Target, an ABM domain-containing protein: MSDQVAFIVYLPAKPERFAETRERLLDVVHQMSAEPDFVNTWVHQLQDEPNTLVLYETWNCSKEDFIARHLSKPYRQQYEKLLPQLLASERRIEFLDVIESYPVRREV

Starting nanobody (VHH) binder, numbered sequentially along the chain: QLQLVESGGGLVQAGGSLRLSCTASGSTGDMGWFRQGPGKEREFVAYINWDSSKIYYADSVKGRFTISRDNAKNTLYLQMNSLKSEDTAVYYCAAYDARLLRILVWGKGTRVTVSS

Folding the sequences together gives this model.
Amino acid sequence: MSDQVAFIVYLPAKPERFAETRERLLDVVHQMSAEPDFVNTWVHQLQDEPNTLVLYETWNCSKEDFIARHLSKPYRQQYEKLLPQLLASERRIEFLDVIESYPVRREV
Amino acid sequence: QLQLVESGGGLVQAGGSLRLSCTASGSTGDMGWFRQGPGKEREFVAYINWDSSKIYYADSVKGRFTISRDNAKNTLYLQMNSLKSEDTAVYYCAAYDARLLRILVWGKGTRVTVSS
């Protein structure tokens, strides 16, 4: 069984910085999507806290492999430096074990 | 505030060996080594998780470099063997914040120069 990691990221942007936070996040996700280990990422806006972006990510690597190789990618450096200024509070991450997955959903 | 201090850098001839140390001011989780060569971006070298059960190396250093740690001393090590001129760089240790998926703190670096 190959290693997989999934996680949910909560990004509570400052109200006045939401548009910039979303733009910078999507740029990073676009570049992440070209990585061989990338499976998918859904980017959401939380309904009850509309300045909070929520990502659900899945990668074909272990958690430790993701941490070792992907956090230091050059395309993340500017985003990571700016993030404390963009967010109202620290981002939160919940690591998930994949129990089962169902067919890839198509955008409607 | 967590601080990381590297030591052990210096001038060494190609084919030689050098051991870097990184002392942390407190307990750390996962850690890694990075390097930045002249005119290059900082690149990943090696990673070790908190209990040393998971270790990962960049392809360019596999088989030549060994990462290890001594948690009782809050110290991270990098044993560098069979050094090449392309290993010339400033070497940085880093402490990861795995819960926030980011690098929490960087050391100030130690210079390694490999002469032919």
């Amino acid at each position: 069984m190959s290693d997989q990691v999934a996680f949910i990221v909560y990004l509570p942007a400052k109200p006045e910085r939401f548009a910039e936070t979303r733009e910078r996040l999507l740029d990073v996700v676009h570049q992440m999507s070209a990585e061989p280990d990338f499976v998918n990422t859904w980017v959401h806006q939380l309904q009850d806290e509309p300045n909070t972006l929520v990502l659900y990510e899945t990668w074909n690597c272990s958690k430790e492999d993701f941490i070792a190789r992907h956090l230091s990618k050059p395309y993340r450096q500017q985003y990571e430096k700016l993030l404390p200024q963009l967010l109202a509070s620290e981002r939160r991450i919940e690591f998930l074990d994949v129990i089962e997955s169902y067919p890839v959903r198509r955008e409607v | 505030q967590l601080q990381l201090v590297e030591s052990g850098g210096g001038l060494v001839q190609a084919g030689g060996s050098l051991r870097l140390s990184c002392t942390a001011s407190g307990s750390t989780g996962d850690m890694g080594w990075f390097r930045q060569g002249p005119g290059k971006e900082r690149e990943f070298v090696a990673y070790i998780n908190w209990d040393s059960s998971k270790i990962y190396y960049a392809d360019s250093v596999k088989g030549r470099f060994t990462i290890s740690r001594d948690n009782a001393k809050n110290t991270l090590y990098l044993q560098m063997n069979s050094l090449k001129s392309e290993d010339t760089a400033v070497y940085y240790c880093a402490a990861y914040d795995a819960r926030l998926l980011r690098i929490l703190v960087w050391g100030k670096g130690t210079r390694v120069t490999v002469s032919s």

The structures and binding effects described here, however plausible, were computed rather than measured.

## Step 1: Tyr47

Scored binder Tyr47 to Pro. Verdict: predicted neutral, so the starting design remained the reference. The tyrosine had rested against target Glu64 and Ala68, whereas proline made no lasting contact. That packing apparently contributed little at this stage.

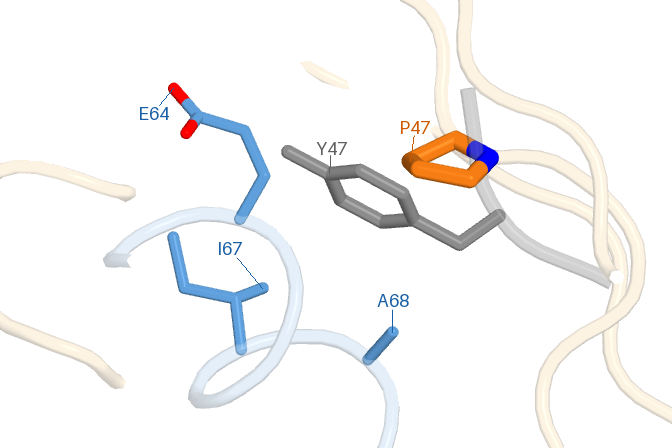
Binder Tyr47 (gray) to Pro (orange), with target Glu64, Ile67 and Ala68 in blue. Throughout, dashed lines are the polar contacts of just the one model drawn; only those that persist from model to model count as bonds in the text.

## Step 2: Asn49

Taken on its own, binder Asn49 to Asp appeared binding-neutral in the prediction and was not kept. Neither residue engaged the target consistently, so the new charge had no evident partner.

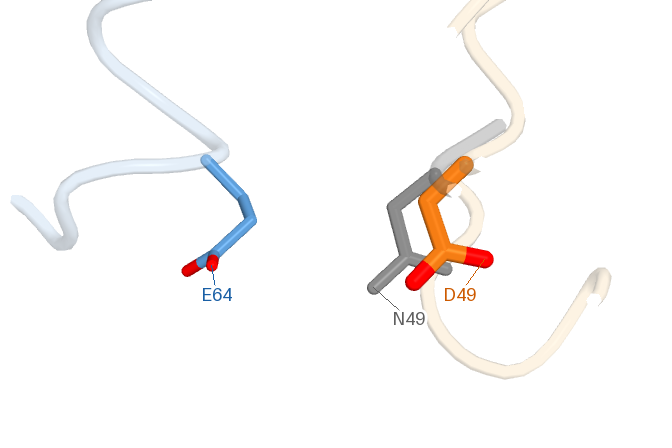
Binder Asn49 to Asp, with target Glu64.

## Step 3: Tyr56

In the modelled complex, binder Tyr56 to Arg was an affinity-enhancing change, and it entered the reference. Tyrosine had only grazed target Asp65 and Ala68. Arginine formed a salt bridge with Asp65, and neighbouring binder Tyr57 gained a backbone hydrogen bond to target Arg69. A long, positive side chain probably suited this acidic stretch of helix.

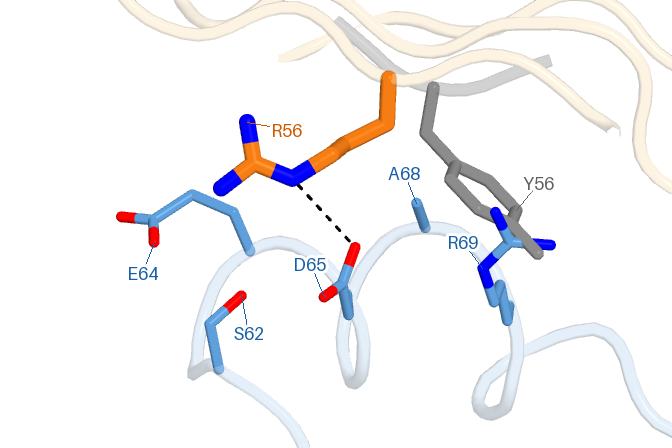
Binder Tyr56 to Arg, with target Glu64, Asp65, Ala68 and Arg69.

## Step 4: Leu101

Scored binder Leu101 to Val. Verdict: a large predicted loss. Leucine had nestled among target Phe66, Ile67 and Leu71 on the helix and Phe7, Ile93 and Phe95 on the strands. Valine kept the backbone hydrogen bond to target Arg91 but no longer reached Phe7 or Ile67, and binder Tyr47 also lost Ile67. The shorter side chain probably underfilled this hydrophobic pocket.

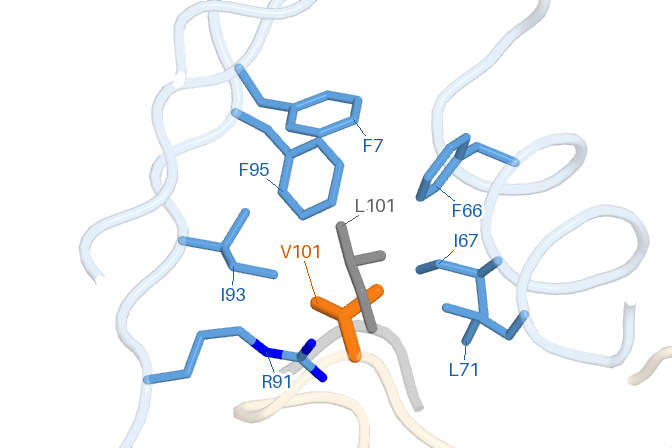
Binder Leu101 to Val, with target Phe7, Phe66, Ile67, Leu71, Arg91, Ile93 and Phe95.

## Step 5: Leu100

By itself, binder Leu100 to Trp was predicted to disfavor binding. Packing shifted from target Glu90 to Arg91 and Arg92. The edited residue kept its backbone hydrogen bond to Arg91, but binder Leu101 lost its own, suggesting that the bulky ring displaced the binder loop.

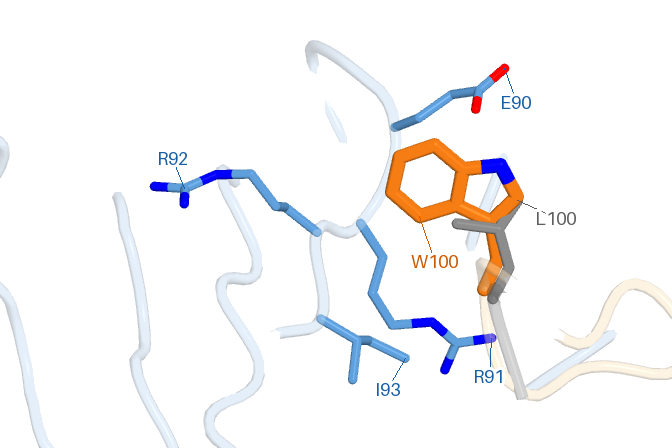
Binder Leu100 to Trp, with target Glu90, Arg91, Arg92 and Ile93.

## Step 6: Leu101

For the modelled complex, binder Leu101 to Ser was a strongly affinity-reducing change. The variant could not be placed reliably, so its contacts were unknown. A small polar group would presumably replace little of leucine's hydrophobic packing.

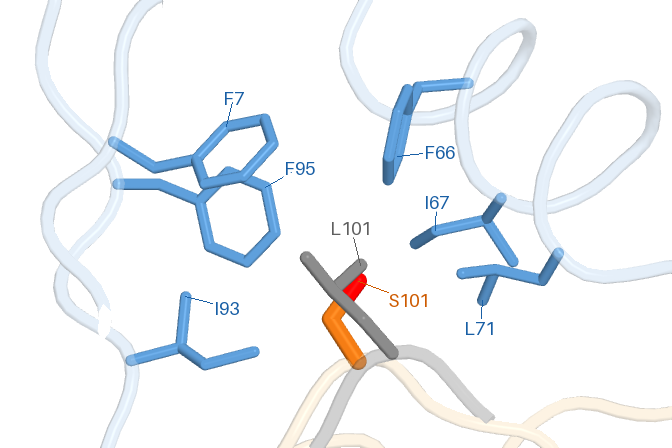
Binder Leu101 to Ser, with target Phe7, Phe66, Ile67, Leu71, Ile93 and Phe95.

## Step 7: Arg102

Scored binder Arg102 to His. Verdict: a predicted loss. Both residues merely brushed target Leu71, Glu80 and Arg91, so the contacts did not explain it. Losing positive charge near Glu80 was one possible cause.

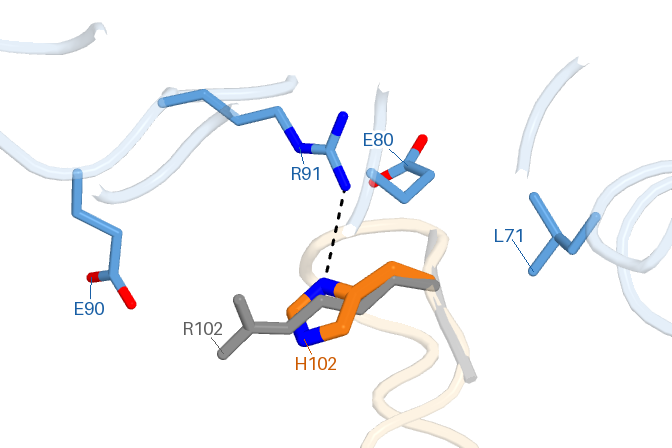
Binder Arg102 to His, with target Leu71, Glu80, Glu90 and Arg91.

## Step 8: Leu101

Taken alone, binder Leu101 to Pro was predicted to disfavor binding strongly. No dependable bound arrangement emerged. Proline lacks leucine's reach and its backbone NH, so it may have compromised both the pocket packing and the pairing with target Arg91.

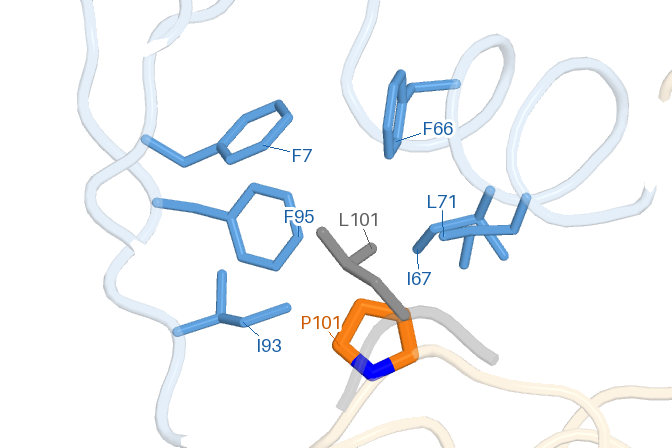
Binder Leu101 to Pro, with target Phe7, Phe66, Ile67, Leu71, Ile93 and Phe95.

## Step 9: Ala98

In complex with the target, binder Ala98 to Gly reduced the computed affinity. Both residues made only glancing contact with target Ile67 and Phe95, and binder Lys54 even gained a salt bridge to target Glu64. The contacts left the loss unexplained, though glycine may have loosened the loop leading to binder Leu101.

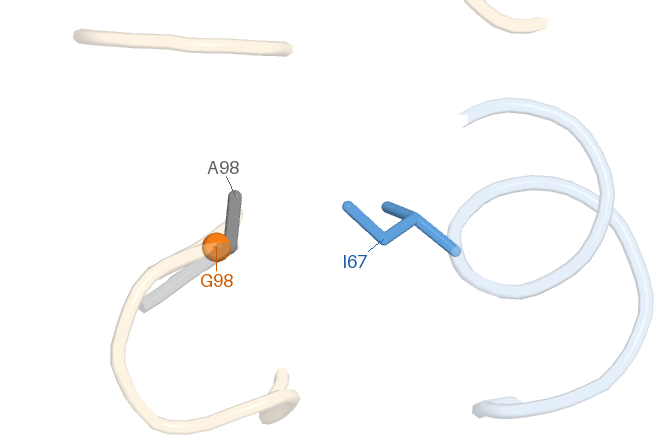
Binder Ala98 to Gly, with target Ile67.

## Step 10: Arg99

Scored binder Arg99 to Tyr. Verdict: a predicted loss. Arginine had skimmed target Glu90, Ile93 and Phe95, while tyrosine held no persistent contact. Those light contacts, or the positive charge near Glu90, may have been useful.

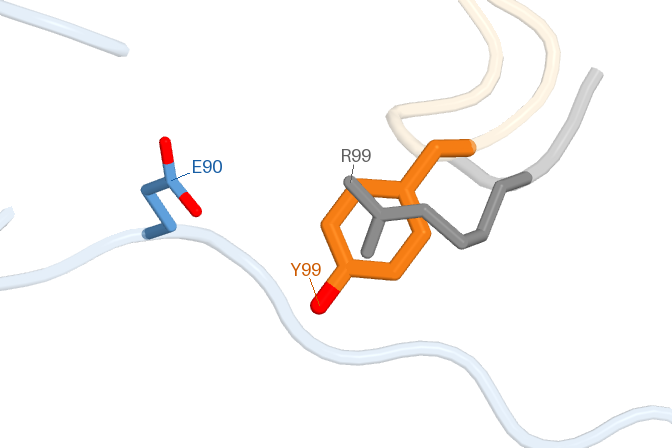
Binder Arg99 to Tyr, with target Glu90.

## Step 11: Ser52 and Arg99

Taken together, binder Ser52 to Gly and Arg99 to Lys appeared to favor binding in the prediction, and both joined the reference. Position 52 had no stable target contact before or after. Lysine kept the charge and the faint contact with target Ile93 and Phe95, but not with Glu90. The contacts offered no clear reason for the gain, and neither edit could be credited separately.

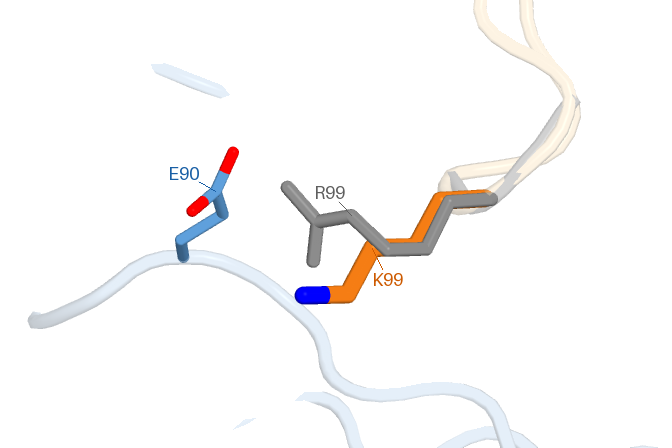
Binder Arg99 to Lys, with target Glu90.

## Step 12: Ala98

Against the updated reference, binder Ala98 to Gly sharply reduced the modelled affinity. Glycine still grazed target Phe95 but no longer Ile67. Binder Phe44 also lost its packing against target Arg69, and binder Ile103 came away from target Leu71 and Ser72. These wider losses fitted the idea that alanine helped hold the loop in shape.

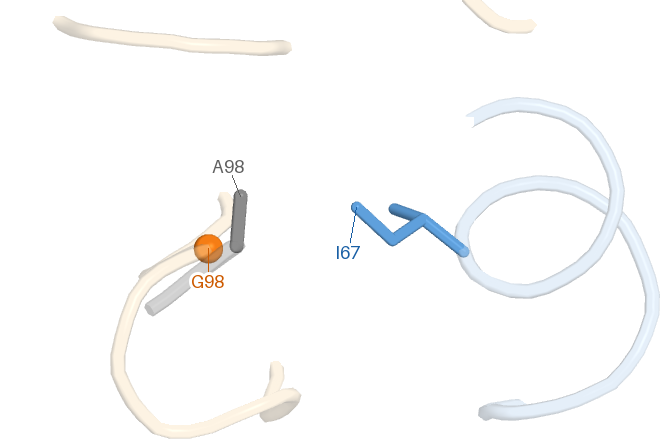
Binder Ala98 to Gly, with target Ile67.

## Step 13: Ala98

Scored binder Ala98 to Phe. Verdict: a large predicted loss. Where alanine had made only light contact, the ring pressed against target Lys63 and Ile67. However, binder Leu101 lost its backbone hydrogen bond to target Arg91, and binder Ile103 lost target Leu71. The added bulk seemingly pushed the loop out of position.

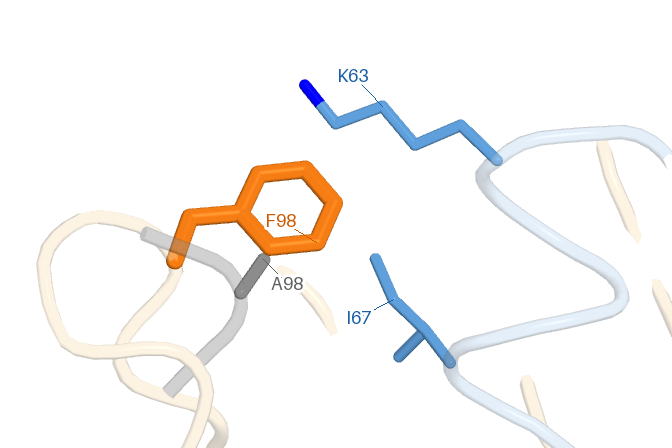
Binder Ala98 to Phe, with target Lys63 and Ile67.

## Step 14: Tyr47 and Leu101

As a pair, binder Tyr47 to Arg and Leu101 to Trp were predicted to disfavor binding strongly. Tyrosine had lain against target Glu64, Ile67 and Ala68, with leucine in the pocket, but the variant's placement was too uncertain to assign contacts. Tryptophan may have been too large, although the arginine could also have been responsible.

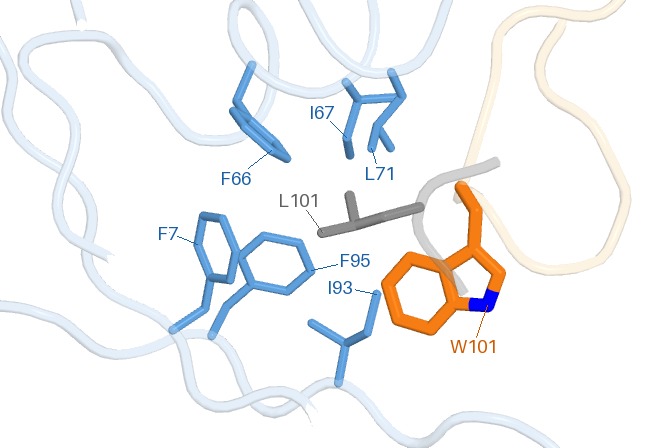
Binder Leu101 to Trp, with target Phe7, Phe66, Ile67, Leu71, Ile93 and Phe95.

## Step 15: Tyr96

In the computed complex, binder Tyr96 to Phe was an affinity-enhancing change and was carried forward. Tyrosine had contacted target Ile67 and Leu71 and hydrogen-bonded to the Ala68 backbone. Phenylalanine retained only the Ile67 packing, so the contacts did not account for the gain. Possibly, removing water from the hydroxyl had cost more than its hydrogen bond repaid.

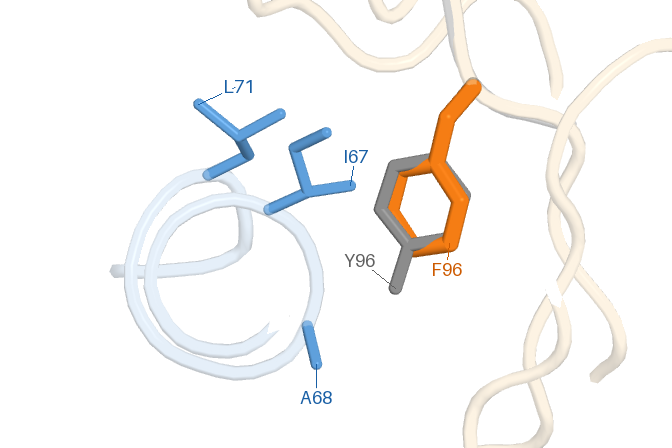
Binder Tyr96 to Phe, with target Ile67, Ala68 and Leu71.

## Step 16: Arg56

Scored binder Arg56 to Tyr. Verdict: a large predicted loss. In the reference, arginine packed against and formed salt bridges with target Glu64 and Asp65. Tyrosine kept only the Glu64 packing, and binder Tyr57 lost its backbone hydrogen bond to target Arg69. This reversal supported the charge pairing inferred in step 3.

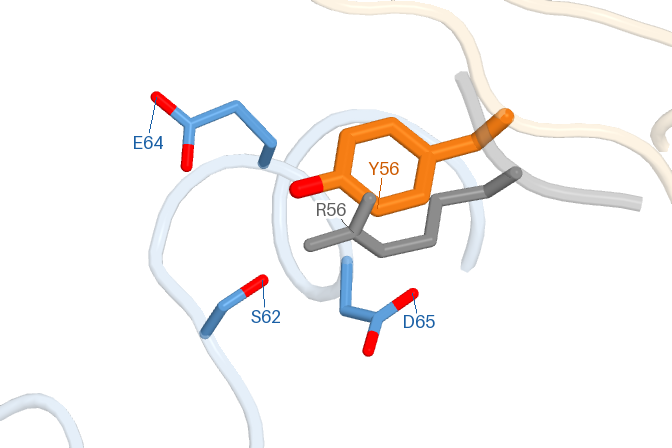
Binder Arg56 to Tyr, with target Ser62, Glu64 and Asp65.

## What the predictions favored

The best design carried Ser52 to Gly, Tyr56 to Arg, Tyr96 to Phe and Arg99 to Lys. It had a confidently modelled interface and was predicted to bind far better than the starting nanobody.

Its sequence: QLQLVESGGGLVQAGGSLRLSCTASGSTGDMGWFRQGPGKEREFVAYINWDGSKIRYADSVKGRFTISRDNAKNTLYLQMNSLKSEDTAVYYCAAFDAKLLRILVWGKGTRVTVSS

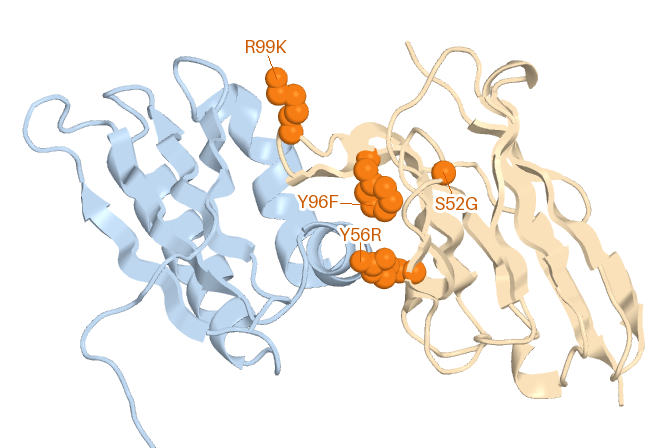
The final complex, with the target pale blue, the binder pale orange and side chains that differ from the start as orange spheres.

Above all, the predictions favored leucine at binder position 101, in the hydrophobic pocket between the target's helix and strands, with the backbones of binder Leu100 and Leu101 bonded to target Arg91. They also favored arginine at binder position 56, facing target Glu64 and Asp65, with binder Lys54 pairing with Glu64 alongside it.

Around these anchors, the preferred binder residues were phenylalanine at 96 against target Ile67, a compact alanine at 98, and positive side chains at 99 and 102, the latter ending in a salt bridge with target Glu90. Binder Phe34, Phe44, Tyr47, Ile103 and Trp106 completed the packing between target Glu64 and Ser72, although only Tyr47 was varied, and it tolerated proline.

The predictions argued against shorter, polar or backbone-constraining residues at binder position 101, large rings at 98 or 100, glycine at 98, and replacing the positive side chains at 56, 99 or 102 with aromatic ones.